# A Nanobody Against a MarR Family Transcriptional Regulator from Actinomycetes

Target, a MarR family transcriptional regulator, numbered from the first residue shown: MTLTFGPQLVGQTEKTLQALLRQALDGTGLDERLWVTLRLANQPDDSTLRARVADLAQFGDADRLVTTLEQRELVANDAPTAAGQALLDSVLARSAELSGPIWTDIPNADAAAQALTELLTRARAALARTARARPAETSD

Starting nanobody, numbered sequentially along the chain shown: DVQLVESGGGLVQPGGSLRLSCAASESSIAGWILAWYRQGPGEQRELVAVITDLGRKVYADSVKGRFTISRDNAKNMVYLLMSNLRPEDTAVYYCNRLGGEPWGQGTQVTVSS

Here is the predicted structure of the unmutated complex.
Amino acid sequence: MTLTFGPQLVGQTEKTLQALLRQALDGTGLDERLWVTLRLANQPDDSTLRARVADLAQFGDADRLVTTLEQRELVANDAPTAAGQALLDSVLARSAELSGPIWTDIPNADAAAQALTELLTRARAALARTARARPAETSD
Amino acid sequence: DVQLVESGGGLVQPGGSLRLSCAASESSIAGWILAWYRQGPGEQRELVAVITDLGRKVYADSVKGRFTISRDNAKNMVYLLMSNLRPEDTAVYYCNRLGGEPWGQGTQVTVSS
């Protein structure tokens, strides 16, 4: 039975992919949040890693996550260290072995990418409007 | 819950050699990314060497050319061969999964004339 395009399908897809990621992370000592943080460190960007983790991954504990990777010497200067890169390479290779075939020959992949990108753009805009409409000001 | 137990530390003169061992007792290490760390007196724990599940090795600059990490998956062992030891290598050495907890007791290495 095929779910329609919507929150249920996207959510089940994301959760199932996360289960595969947990298998790829076995033996690394990283959970999914630390892994995503390390992956963001490996992408070029003008913004700080802490800002990217907060804004792109929507993690509320960006400082803790980045500090943890720095303390473990997997990240320095917002980029992976040699050890961080070795870890990235191992997990990416294992992910390719475990999950690579599921990505091949997806029908209409370019159209799906366009749809998901549009959805992401709209969701980020809605988050921004909700933040402005509910002022964080407190009389306390 | 996986136990990693370090051994092989001791007192050695500068320029000497020592081999540390790390034994896993409950699970195969074959898919693990393993590392040696060390902590000197009053210092933060620092990464010394990494060996990935694919056999790639990474070393801290301070030990490159002097230390060699290796693994024997059949015996569930990780090793650190330390050569040309210096007083600044004095520390408690720990074996763990890269970035992981919990920490074992470690094994003391003391380099002293």

The structures and effects described here are all computed, not measured, and may not reflect real binding.

1. Variant serine in place of Ile33, tyrosine in place of Asp53 and histidine in place of Arg97, scored against the target: a large predicted loss in affinity. The starting design was retained. Its Ile33, in CDR1, formed a backbone hydrogen bond with the backbone of target Gly27; Asp53, in CDR2, hydrogen-bonded to target Ser90; and Arg97, in CDR3, made only slight contact with Gly27. The variant had no reliable predicted placement on the target. Exchanging the acidic Asp53 for a bulky aromatic may have contributed, but the three replacements were not separated.

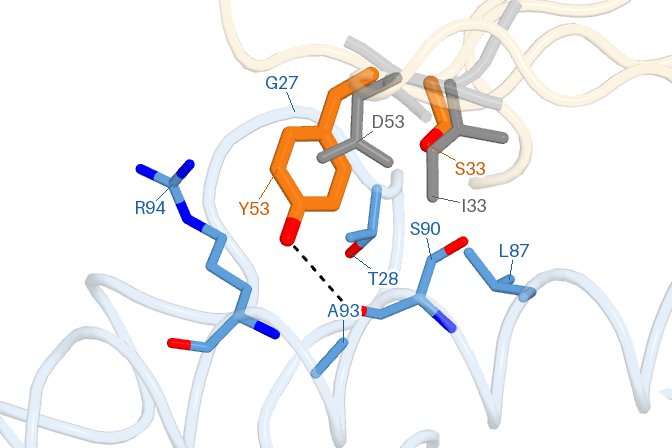
Serine in place of Ile33 and tyrosine in place of Asp53, near target residues Gly27, Leu87, Ser90 and Arg94; old side chains are gray, new ones orange and target residues blue. Each close-up shows one of several predicted models, with close polar atoms joined by dashes; the text follows the consensus of the predictions, so the two can differ.

2. Glutamine in place of Gly100: a better binder, by prediction. The replacement was carried forward. Gly100, in CDR3, had made no steady contact with the target, whereas Gln100 packed against target Gly29, in a loop. The likely reason is simple: glutamine supplied a side chain where glycine had none.

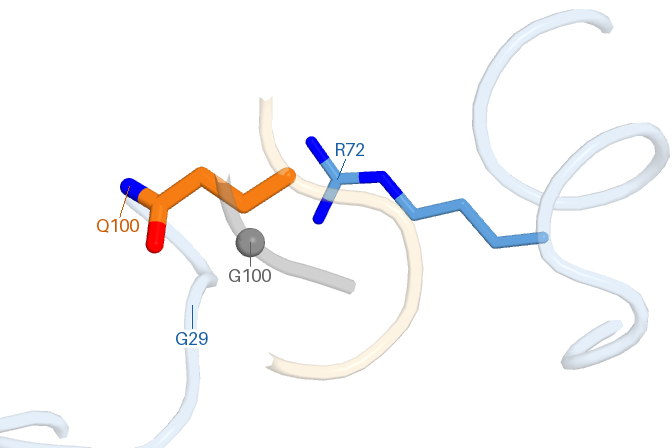
Glutamine in place of Gly100, with target residues Gly29 and Arg72.

3. If the binder underwent replacement of Gly99 by asparagine, its complex with the target was expected to form far less readily. The running best kept Gly99. This CDR3 residue lay lightly against target Arg72, on a helix, and the variant lost any dependable modelled pose. A plausible reading is that the site had little room for a side chain, even a modest polar one.

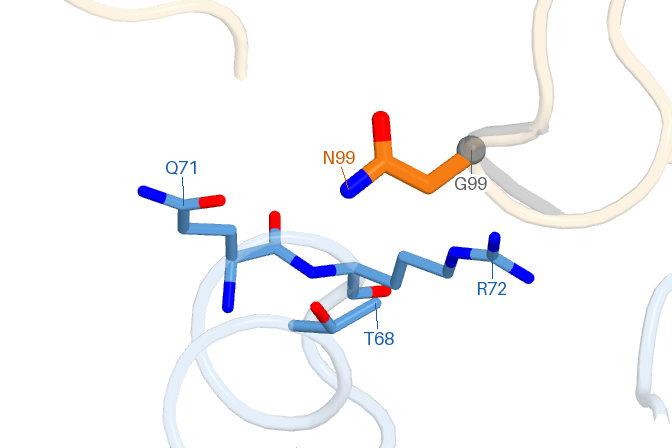
Asparagine in place of Gly99, laid onto the earlier design's pose, with target residues Thr68, Gln71 and Arg72.

4. The change to isoleucine in place of Ala30, arginine in place of Gly31 and leucine in place of Lys57 was predicted to help binding. All three replacements were carried forward. Residues 30 and 57, in CDR1 and CDR2, made no steady target contact before or after. At position 31, in CDR1, the backbone hydrogen bond to target Arg94 persisted, and the new arginine side chain added one to the backbone of target Gln23. That addition may have helped, although the arginine also lay near the like-charged Arg94. The gain belongs to the set, not to any one member.

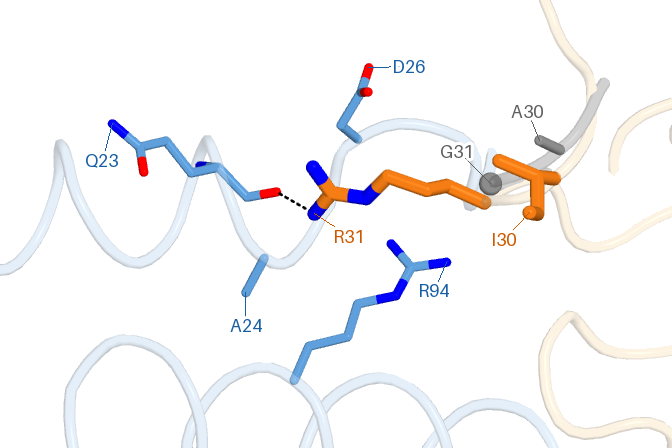
Arginine in place of Gly31 and isoleucine in place of Ala30, with target residues Gln23, Ala24, Asp26 and Arg94.

5. Variant tyrosine in place of Arg56, arginine in place of Val58 and asparagine in place of Leu98, scored against the target: a large predicted loss in affinity. None was kept. In the running best, Arg56 packed on target Ala86 and formed a salt bridge with Asp89; Val58 packed on Ala82 and Ala83; and Leu98 packed on Leu87 while its backbone hydrogen-bonded to Arg72. The model could no longer place the binder with confidence. Putting polar or charged groups against alanine and leucine probably suited this surface poorly, though the share of each replacement is unknown.

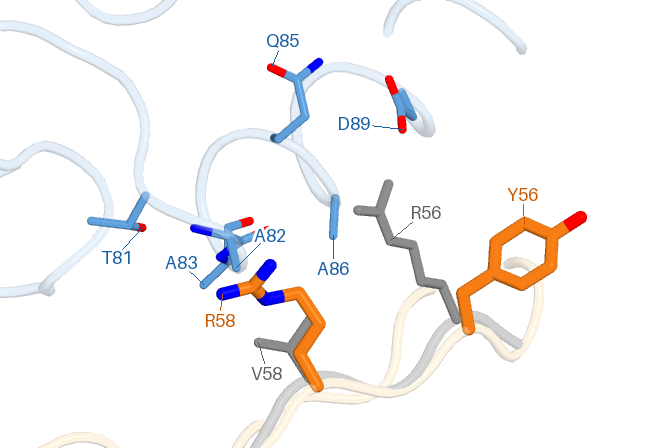
Arginine in place of Val58 and tyrosine in place of Arg56, laid onto the earlier design's pose, with target residues Ala82, Ala83, Ala86 and Asp89.

6. Threonine in place of both Ile33 and Asp53: a much worse binder, by prediction. The running best stood. There, Ile33 paired backbone to backbone with target Gly27 and packed on Thr28 and Leu87, while Asp53 hydrogen-bonded to Ser90 and formed a salt bridge with Arg94. No trustworthy arrangement emerged for the variant. Threonine carries no charge to pair with Arg94, a likely cost, but the replacement at position 33 was made at the same time.

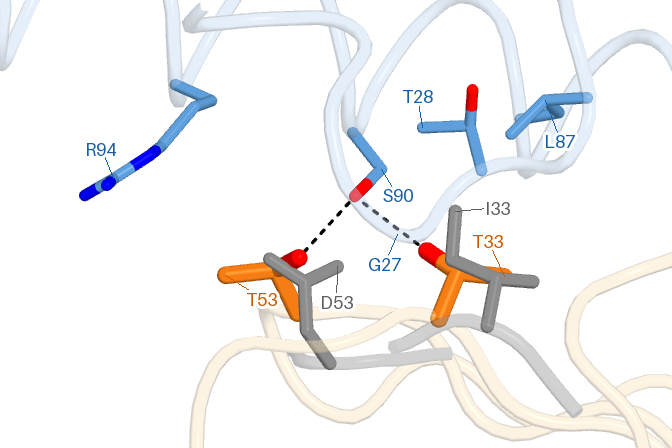
Threonine in place of Ile33 and of Asp53, with target residues Gly27, Thr28, Leu87, Ser90 and Arg94.

7. If the binder underwent replacement of Trp32 by tyrosine, Asp53 by asparagine and Arg56 by tyrosine, its complex with the target was expected to form far less readily. The variant was set aside. Trp32, in CDR1, had packed on target Gly27; Asp53 had engaged Ser90 and Arg94; and Arg56 had engaged Ala86 and Asp89. The predicted pose became unreliable. Two charged partners of the target's Arg94 and Asp89 had been neutralized together, which may explain part of the loss.

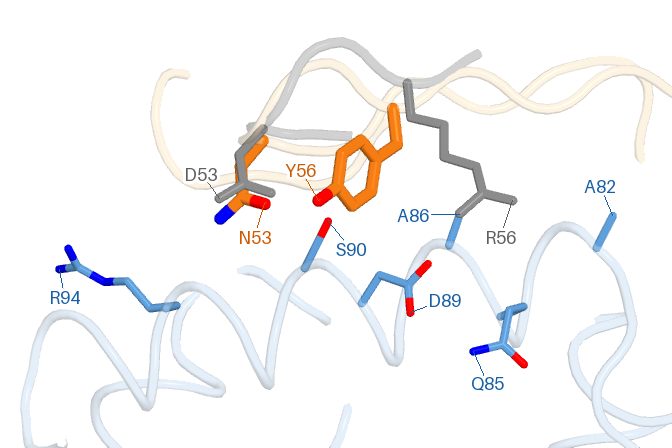
Tyrosine in place of Arg56 and asparagine in place of Asp53, with target residues Ala86, Asp89, Ser90 and Arg94.

8. The change to glycine in place of Ile33 was predicted to hurt binding badly. Ile33 therefore remained in the running best, packed on target Thr28 and Leu87 and joined to Gly27 through its backbone. With glycine, the model found no secure placement. As this was a lone replacement, the loss can be assigned to position 33, probably because the hydrophobic side chain was gone.

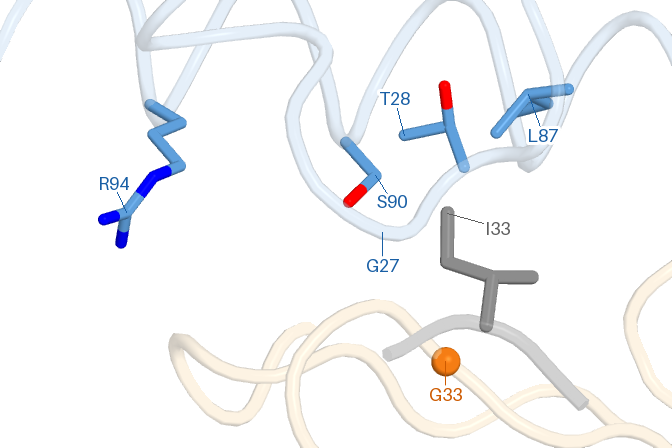
Glycine in place of Ile33, with target residues Gly27, Thr28, Leu87, Ser90 and Arg94.

9. Variant histidine in place of Arg31 and isoleucine in place of Val58, scored against the target: a large predicted loss in affinity. Neither was carried forward. His31 kept the backbone hydrogen bond to target Arg94 but lost the side-chain bond to the backbone of Gln23. Ile58 still packed on Ala82 and Ala83 and also reached Ala86, while the binder's Thr52, in CDR2, lost its own packing on Ala86. These modest shifts do not explain so large a loss.

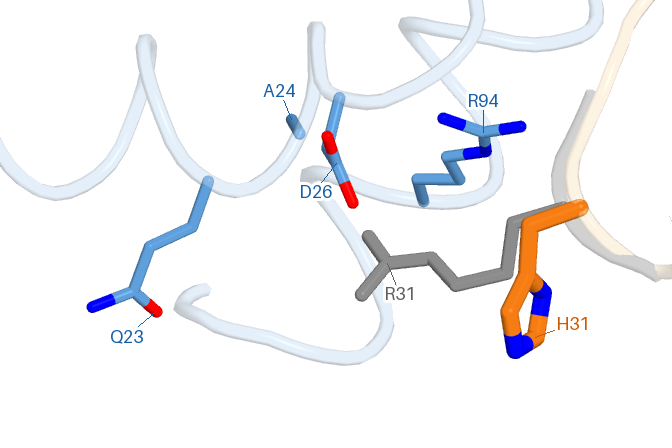
Histidine in place of Arg31, with target residues Gln23, Ala24, Asp26 and Arg94.

10. Leucine in place of Val58, arginine in place of Leu98 and asparagine in place of Gln100: a much worse binder, by prediction. The running best was unchanged. It had Val58 on target Ala82 and Ala83, Leu98 on Leu87 with a backbone hydrogen bond to Arg72, and Gln100 on Gly29. The variant's pose could not be trusted. Arginine at position 98 would have set a positive charge near Arg72 and in place of a hydrophobic contact, a plausible but unisolated cause.

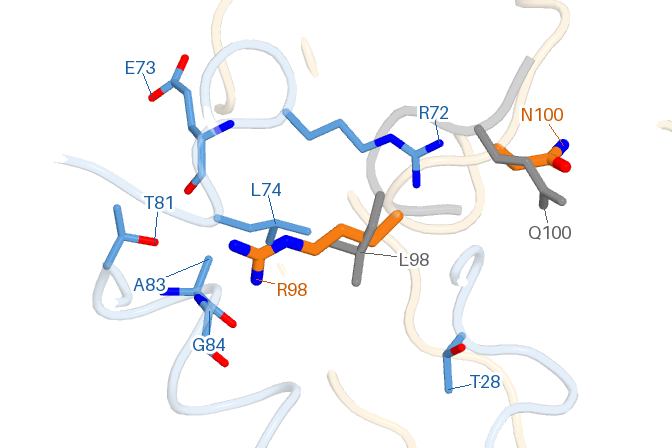
Arginine in place of Leu98 and asparagine in place of Gln100, laid onto the earlier design's pose, with target residues Thr28, Arg72, Glu73 and Leu74.

11. If the binder underwent replacement of Gly99 by aspartate, its complex with the target was expected to form less readily. Gly99 was retained. Its backbone hydrogen bond to target Arg72 gave way to packing by Asp99 on the same residue. Elsewhere, Trp32 and Ile33 lost their contacts with Gly27, and the side chain of framework residue Tyr37 lost its hydrogen bond to the backbone of Arg72. Opposite charge near Arg72 evidently did not compensate in the model, perhaps because the added side chain disturbed its surroundings.

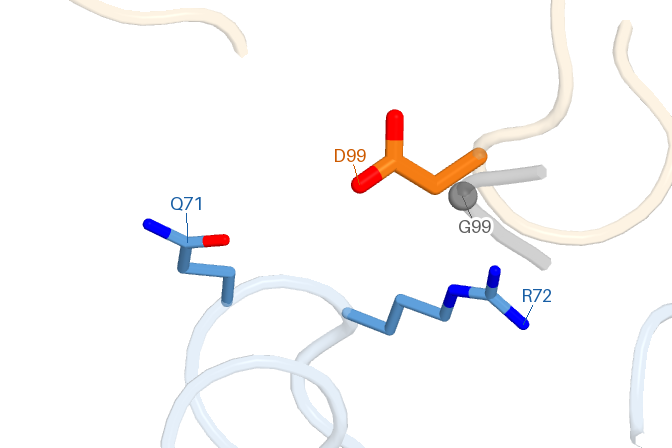
Aspartate in place of Gly99, with target residues Gln71 and Arg72.

12. The change to aspartate in place of Trp32 and lysine in place of Arg56 was predicted to help binding. Both replacements were carried forward. Yet the direct contacts thinned: Asp32 only grazed target Gly27, where tryptophan had packed, and Lys56 made slight contact with Ala86, without the former salt bridge to Asp89. The contacts do not account for the gain, and the two replacements were not tested apart.

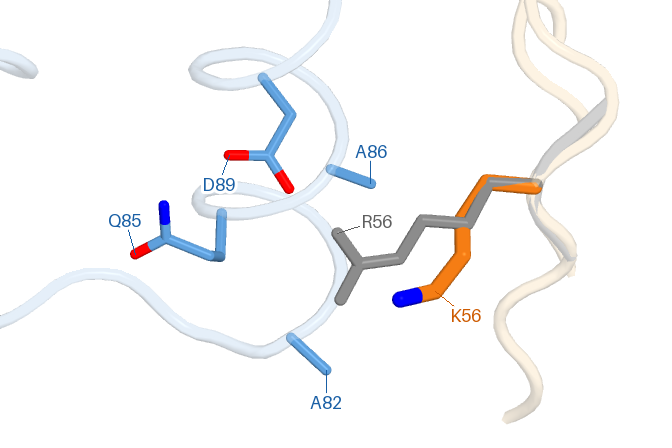
Lysine in place of Arg56, with target residues Ala82, Gln85, Ala86 and Asp89.

13. Variant asparagine in place of Arg31, scored against the target: no predicted change in affinity. The running best kept Arg31, whose side chain now formed a salt bridge with target Asp26. Asparagine gave up that salt bridge but preserved the backbone hydrogen bond to Arg94. The exposed charge pair probably contributed little overall.

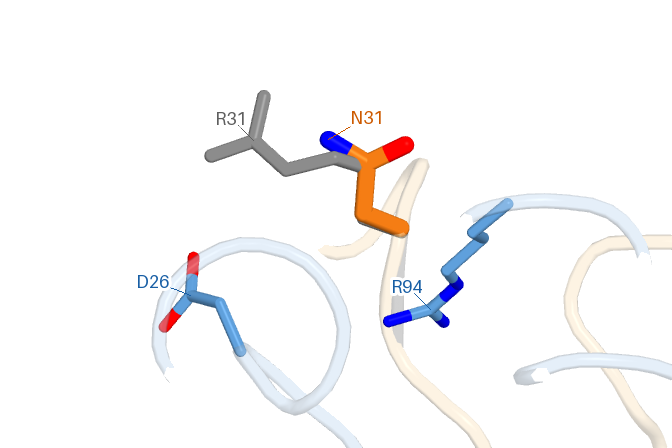
Asparagine in place of Arg31, with target residues Asp26 and Arg94.

14. Tyrosine in place of Ile33: a much worse binder, by prediction. Ile33 stayed, with its packing on target Thr28 and Leu87 and its backbone pairing with Gly27. The variant had no dependable pose. Tyrosine is larger than isoleucine and bears a polar hydroxyl, so it may have fitted this site poorly.

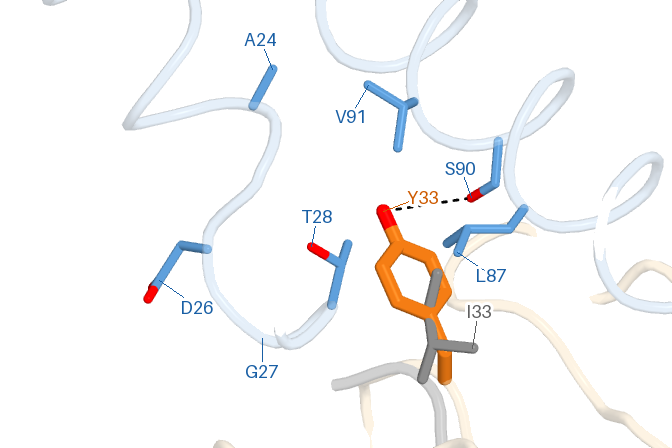
Tyrosine in place of Ile33, with target residues Gly27, Thr28, Leu87 and Ser90.

15. If the binder underwent replacement of Leu98 by alanine and Gly99 by lysine, its complex with the target was expected to form far less readily. Neither was kept. Leu98 had packed on target Leu87 and hydrogen-bonded through its backbone to Arg72, which Gly99 touched lightly. Confidence in the placement was lost. Alanine offers less hydrophobic surface, and lysine brings positive charge towards Arg72; either could have contributed.

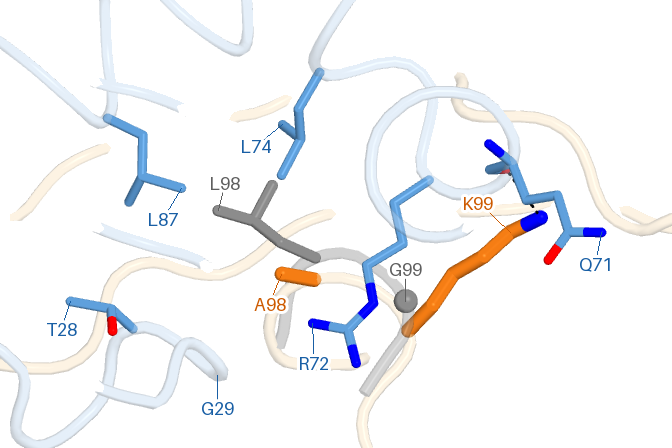
Alanine in place of Leu98 and lysine in place of Gly99, with target residues Gly29, Arg72, Leu74 and Leu87.

The overall best was the twelfth variant, predicted to bind far better than the starting design, with moderate confidence in its interface. It carries Ile30, Arg31, Asp32, Lys56, Leu57 and Gln100.

Final nanobody: DVQLVESGGGLVQPGGSLRLSCAASESSIIRDILAWYRQGPGEQRELVAVITDLGKLVYADSVKGRFTISRDNAKNMVYLLMSNLRPEDTAVYYCNRLGQEPWGQGTQVTVSS

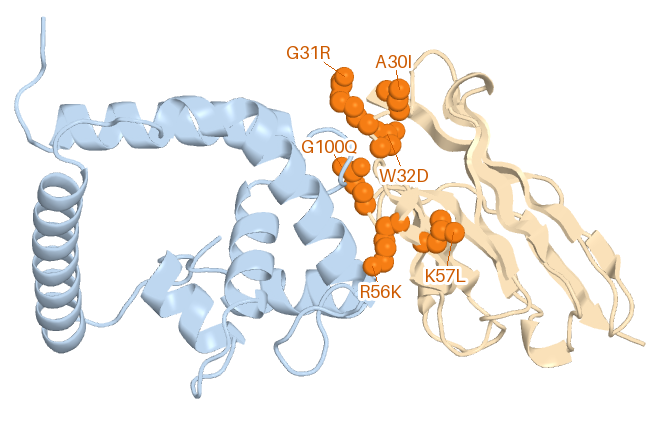
The whole final complex, with the target pale blue, the binder pale orange, and the side chains that differ from the start shown as orange spheres.

**What this target wants from a binder**

The predictions favor a hydrophobic core flanked by polar contacts. The clearest requirement is isoleucine at position 33, against target Thr28 and Leu87: glycine and tyrosine each failed alone, and serine and threonine failed in company. Leucine at 98, also against Leu87, looks similarly valuable, since asparagine, arginine and alanine all accompanied large losses, though never alone. Valine at 58 suits target Ala82 and Ala83; arginine, isoleucine and leucine there all belonged to losing combinations, so its exact size requirement remains unproven.

Aspartate at 53 is favored for its contacts with Ser90 and Arg94, again with the caution that its replacements were never isolated. Glycine is best kept at 99, beside Arg72: asparagine and aspartate each hurt alone, and lysine failed alongside another change. Glutamine at 100 helped by itself, through contact with Gly29.

Other positions appear more forgiving. Arginine and asparagine served equally at 31. Aspartate at 32 and lysine at 56 were acceptable together, whereas tyrosine at 56 appeared only in losing combinations. Tyr37 and Leu47, which contact target Arg72 and Glu73, were never varied; keeping them is prudent, not proven. Above all, the predictions advise against removing the hydrophobic side chain at 33, adding a side chain at 99, or placing polar or charged groups against Leu87.